Student: The target is an ABM domain-containing protein from bacteria.

Target sequence: MNLYYDLLPGIDQQAYQEWAKKAIAFVMQSPGLIEFRANRNVLGSPFVRSTTVWQTLTDWANFAQSEEWEKIAAELRDSFGVNIRVEIWGPSPIVPEPLRPKK

Starting binder: SSNIDAFALTRLVAIVVKVYAENGGNLSDEELEEAIERAIEFVEENMKSGDSFDDEDDLREARRHTRRAIRRIRAAR

Computed backbone of the complex, before any changes:
Amino acid sequence: MNLYYDLLPGIDQQAYQEWAKKAIAFVMQSPGLIEFRANRNVLGSPFVRSTTVWQTLTDWANFAQSEEWEKIAAELRDSFGVNIRVEIWGPSPIVPEPLRPKK
Amino acid sequence: SSNIDAFALTRLVAIVVKVYAENGGNLSDEELEEAIERAIEFVEENMKSGDSFDDEDDLREARRHTRRAIRRIRAAR
């Protein structure tokens, strides 16, 4: 799952960091999570990209339906984020897992 | 023209995905449409203020996104 957003101007940075810590803690303890990544867009908007990778689609669905995630997502929407978008990507049939060159 | 709330759409898709998985990855087109309608009702009953399913255009787009998600899940198997 990819989550994209911009930050509202003039937000409380410490409050946003506390929110982010809570969101990461919940994501990292969620059953079936394989990987969490976060990135900032060097070209501007969307400013933040957060990526979660899940073992099964059911694991993602359980996470996405949870009351705790609903509260966390609502805080982002109500207090910190704007232009919020979500994408759900399945595996490529040709490249089902990440390819990495040898060093 | 409609701007669906990203989290409302995510919840809708997640509910339908669970129904699909609980049925062994086997839903007829009729069963899929029924699951979508039940999921829309659930989301609308449990959404806070700011519900993005405000009109028929939003509902049509939400259904279209959900059908596409299930087709892509089937194709990825």

Tutor: All structures and changes in binding here are computed predictions, unconfirmed by measurement.

Student: The first round swaps V to F at position 13 and A to L at position 14, in the binder's first helix. Both old residues touch target W60, and the alanine also meets target A61. What should happen to binding?

Tutor: It is predicted to weaken. No reliable bound arrangement emerges. The larger side chains may crowd the interface, though neither can be blamed alone.

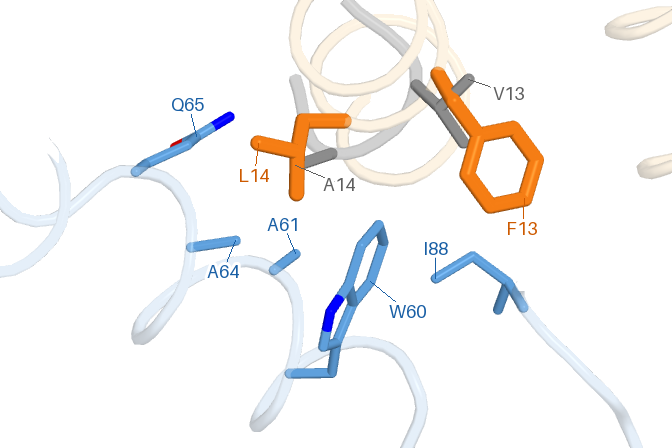
Binder V to F at 13 and A to L at 14 near target W60 and A61, with old side chains gray, new ones orange and target residues blue. Each close-up shows one of several predicted models, with close polar atoms joined by dashes; the text follows the consensus of the predictions, so the two can differ.

Student: Say whether swapping that same alanine alone, A to N at position 14, raises binding.

Tutor: It doesn't; predicted binding drops. Again the binder cannot be placed reliably, suggesting little room beside target W60 and A61.

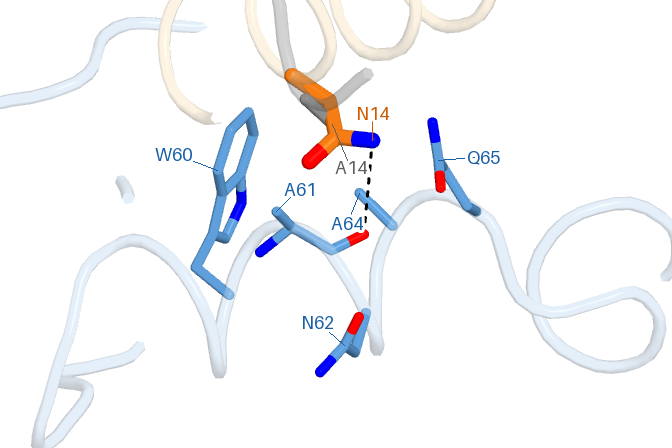
Binder A to N at 14, near target W60, A61 and A64.

Student: Binder T10, in the same helix, rests against target W60. Rate T to G at position 10 for affinity.

Tutor: Negative in the prediction, with no dependable pose. Glycine removes the packing side chain and may loosen the helix.

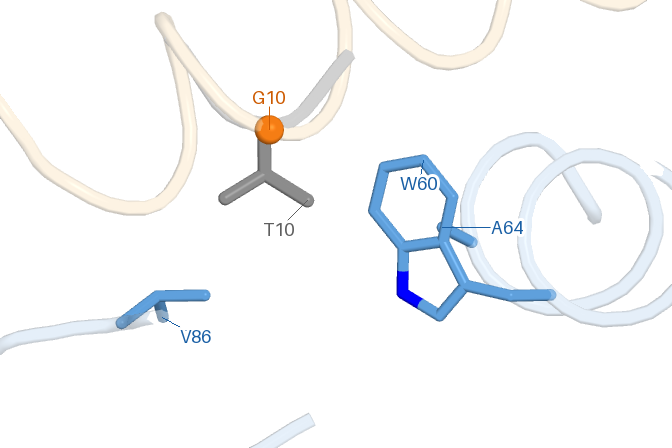
Binder T to G at 10, near target W60, A64 and V86.

Student: Binder I15 lies against target Q65. Will I to F at position 15 bind worse?

Tutor: No, about equally, as modelled. The ring only grazes target Q65, while binder T10 picks up target V86. The starting design remains the current lead.

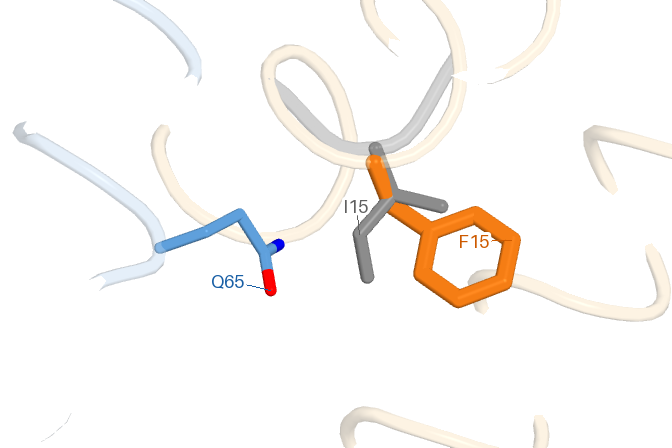
Binder I to F at 15, beside target Q65.

Student: Binder K48 sits in a loop, without lasting target contact. What do you expect from K to S at position 48?

Tutor: Much stronger predicted binding, making this the current lead. S48 hydrogen-bonds to target E70 through both backbone and side chain, which probably anchors the loop. Binder T10, R11 and M47 gain packing against target V86, Q65 and E70, respectively. Meanwhile, binder R11 loses its salt bridge to target E70, and binder A6 leaves target R85 and V86.

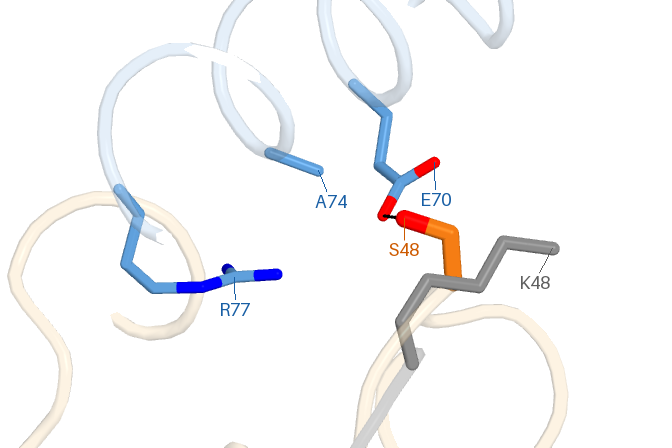
Binder K to S at 48 near target E70, A74 and R77, with the old binder laid onto the new pose.

Student: In that loop, binder M47 now leans on target E70. Say whether M to S at position 47 raises binding.

Tutor: It does in the prediction, and the swap is kept. S47 hardly reaches target E70, while binder D5 gains packing against target R77. A smaller residue may let the loop settle, but the contacts offer no clear explanation.

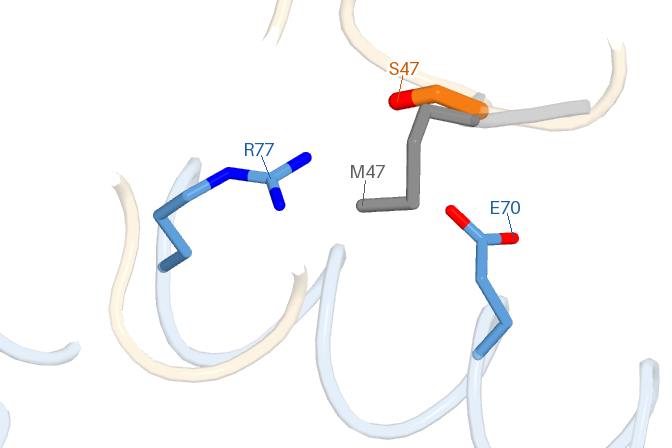
Binder M to S at 47, near target E70 and R77.

Student: Binder S2 is a loop residue with no stable target partner. How do you rate S to N at position 2?

Tutor: Null for predicted affinity, so it is not kept. Asparagine finds no partner either.

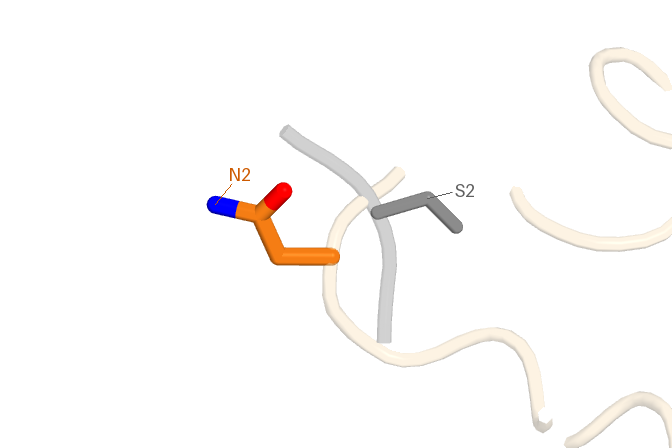
Binder S to N at 2, with no target residue close enough to draw.

Student: In the current lead, A14 nestles among target W60, A61, A64 and Q65. Will A to S at position 14 bind worse?

Tutor: Yes, it is predicted to. Serine retains those contacts except Q65, and binder V17 loses target A61. Together with the asparagine result, this suggests a snug site that suits a small nonpolar group.

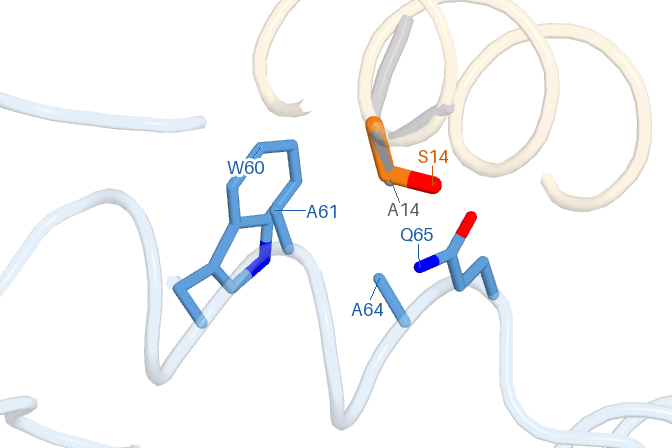
Binder A to S at 14, among target W60, A61, A64 and Q65.

Student: This round pairs S to A at position 48 with I to V at position 73. The serine hydrogen-bonds to target E70; the isoleucine, in the third helix, touches target L57. What would you expect?

Tutor: Weaker predicted binding. V73 still touches target L57, and A48 keeps the backbone bond to target E70, but the side-chain bond is gone. The missing hydroxyl is a plausible cause, though the shorter valine could contribute.

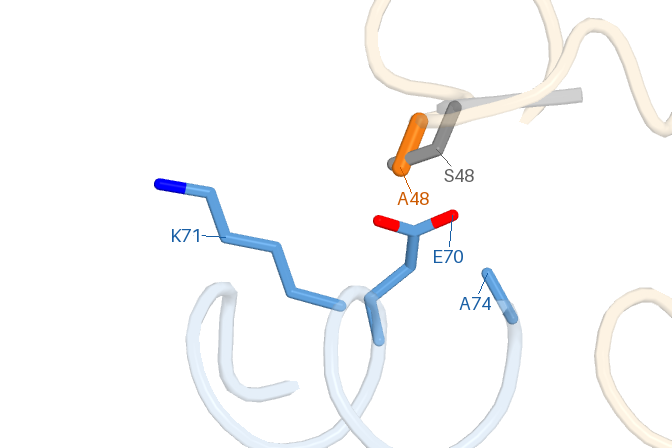
Binder S to A at 48, near target E70, K71 and A74.

Student: Binder I15 meets target Q65, and binder V17 meets target L57 and A61. Do I to E at position 15 and V to M at position 17 together raise binding?

Tutor: They don't; computed binding falls sharply. E15 scarcely reaches target Q65, and M17 keeps only target L57. Binder D5, T10 and A14 also lose packing against target R77, V86 and Q65, respectively. The pair may unseat the helix, but their effects cannot be separated.

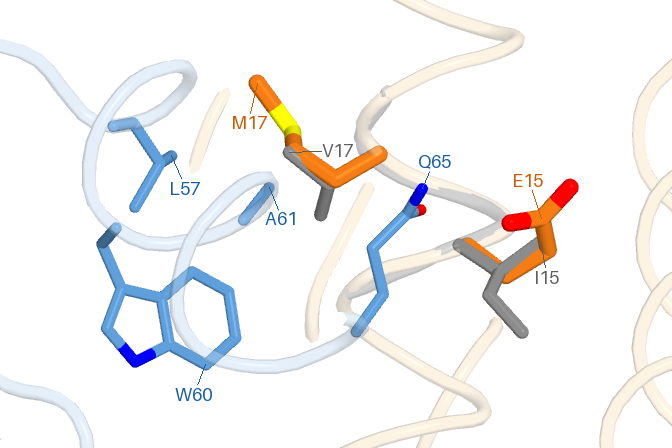
Binder I to E at 15 and V to M at 17, near target L57, A61 and Q65.

Student: Binder T10 touches target W60 and V86, while A21, farther along the binder's helix, skims target T58. Rate T to D at position 10 with A to S at position 21.

Tutor: Strongly negative, by prediction. Yet D10 keeps both contacts, S21 hydrogen-bonds to target T58, and binder V13 gains target W60. Burying a charge against nonpolar residues may outweigh these gains, although the serine could share the blame.

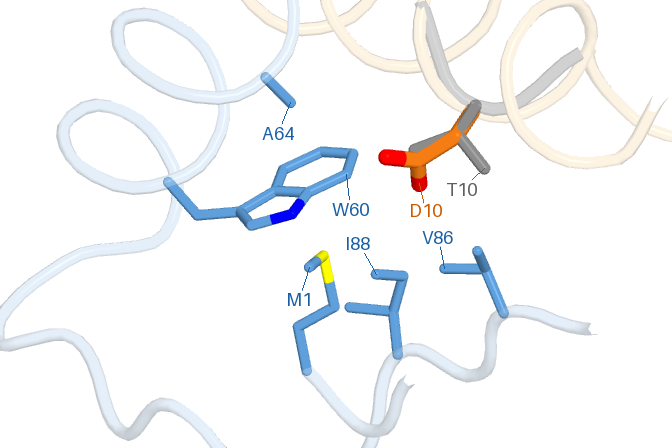
Binder T to D at 10, near target W60 and V86.

Student: Binder H65, in the third helix, has no persistent target contact. Will H to R at position 65 bind worse?

Tutor: No, about equally in the prediction, so the current lead stands. Arginine also stays unengaged, and a new hydrogen bond from binder S49 to target D78 brings no evident benefit.

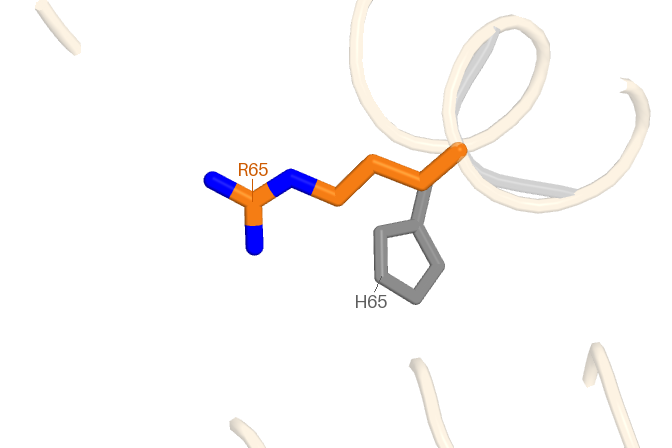
Binder H to R at 65, with no target residue close enough to draw.

Student: Binder S47 only brushes target E70. What, if anything, should S to R at position 47 do?

Tutor: Next to nothing for predicted binding, so serine stays. Arginine likewise brushes target E70, while binder S49 gains hydrogen bonds to target R77 and D78. Since a long side chain is tolerated, size alone seems not to explain why replacing methionine helps.

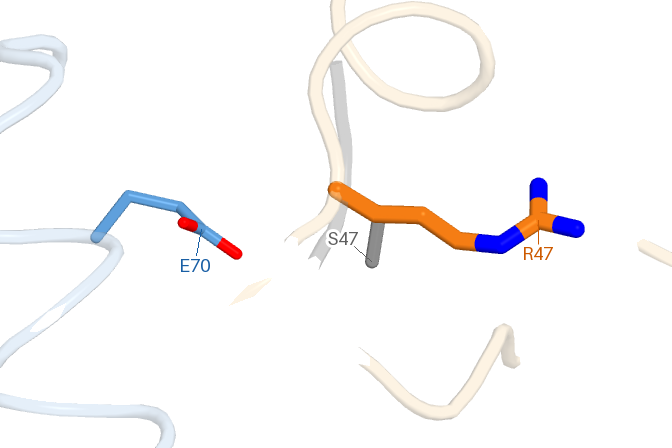
Binder S to R at 47, beside target E70.

Student: Back to binder T10, against target W60 and V86. Say whether T to E at position 10 raises binding.

Tutor: It doesn't; modelled binding declines. Glutamate keeps those neighbours, adds target M1 and A64, and hydrogen-bonds to target W69. Binder V13 gains target W60, but binder F7 loses target R77. The extra contacts probably cannot repay the cost of stripping water from a carboxylate.

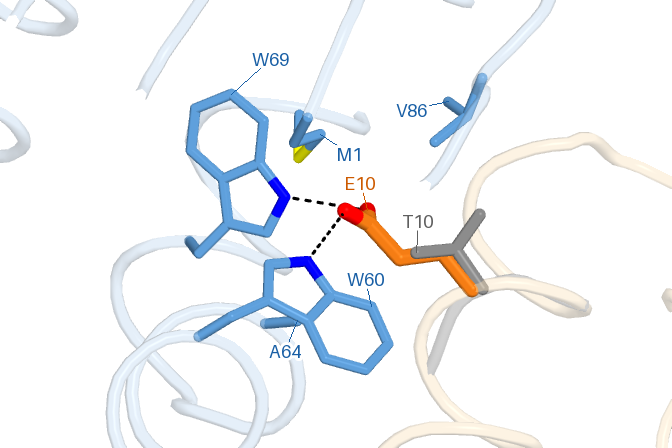
Binder T to E at 10, near target W60, W69 and V86.

Student: In the first helix, binder Y20 has no regular target contact, and A21 just skims target T58. Rate Y to F at position 20 with A to L at position 21.

Tutor: Positive for predicted affinity, and both join the current lead. L21 packs against target L57 and T58, F20 remains unengaged, and binder V17 loses target A61. Leucine's longer nonpolar reach is the likelier reason, though no variant isolates it.

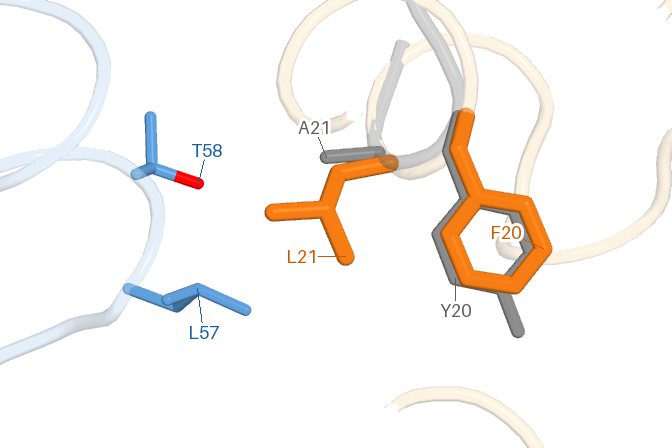
Binder Y to F at 20 and A to L at 21, with target L57 and T58.

Student: Binder A76, in the third helix, lacks a steady target partner. Will A to M at position 76 bind worse?

Tutor: No, about equally, as computed, and alanine stays. Methionine reaches target G90, perhaps too peripheral a contact to matter.

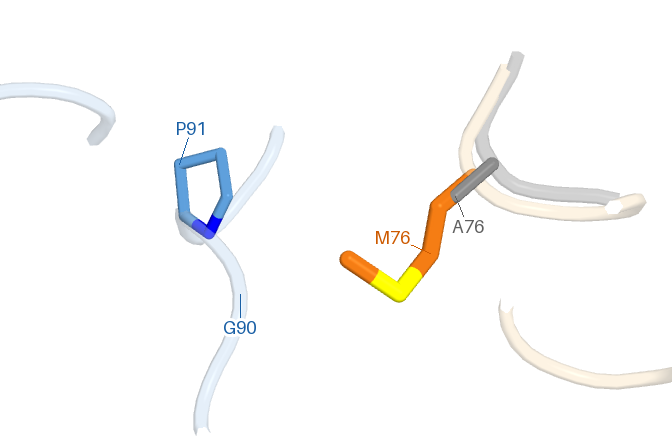
Binder A to M at 76, near target G90 and P91.

Student: Binder loop residue S49 hydrogen-bonds to target R77. What do you expect from S to K at position 49?

Tutor: Little change in predicted binding, so it is not kept. Lysine lies against target R77 and D78 and forms a salt bridge with D78, which may merely offset the lost hydrogen bond.

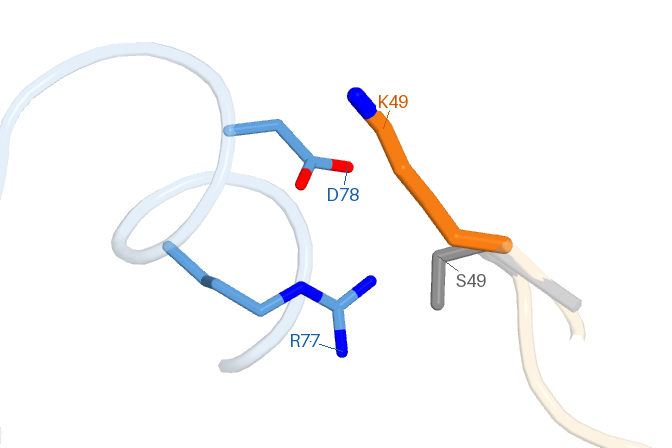
Binder S to K at 49, near target R77 and D78.

Student: Which design comes out best?

Tutor: The one carrying Y to F at position 20, A to L at 21, M to S at 47 and K to S at 48. It is predicted to bind far better than the start, with a confidently modelled interface.

Final binder: SSNIDAFALTRLVAIVVKVFLENGGNLSDEELEEAIERAIEFVEENSSSGDSFDDEDDLREARRHTRRAIRRIRAAR

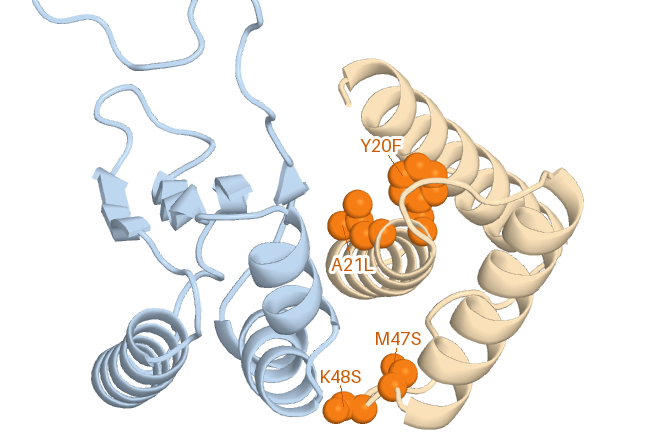
The whole final complex, with the target pale blue, the binder pale orange and side chains that differ from the start as orange spheres.

Student: What does this target want from a binder?

Tutor: The predictions favor a closely fitting, largely nonpolar face on the first helix. Aromatic F7 sits among target L3, A73, L76, R77, I84 and V86, though no swap tests it. Position 10 favors uncharged threonine beside target V86, and position 14 favors little alanine against target W60 and A61. Binder I15 meets target Q65, while aliphatic V17, L21 and I73 gather around target L57.

Polar contacts surround that face. Serine is favored at binder position 48, bonding to target E70. Binder D5 and S49 hold target R77, and binder R11 and K18 hydrogen-bond to target Q65 and N62, respectively.

The predictions argue against glycine or acidic residues at binder position 10, and added bulk or polarity at 14. They also disfavor glutamate at 15 paired with methionine at 17, and alanine at 48 paired with valine at 73.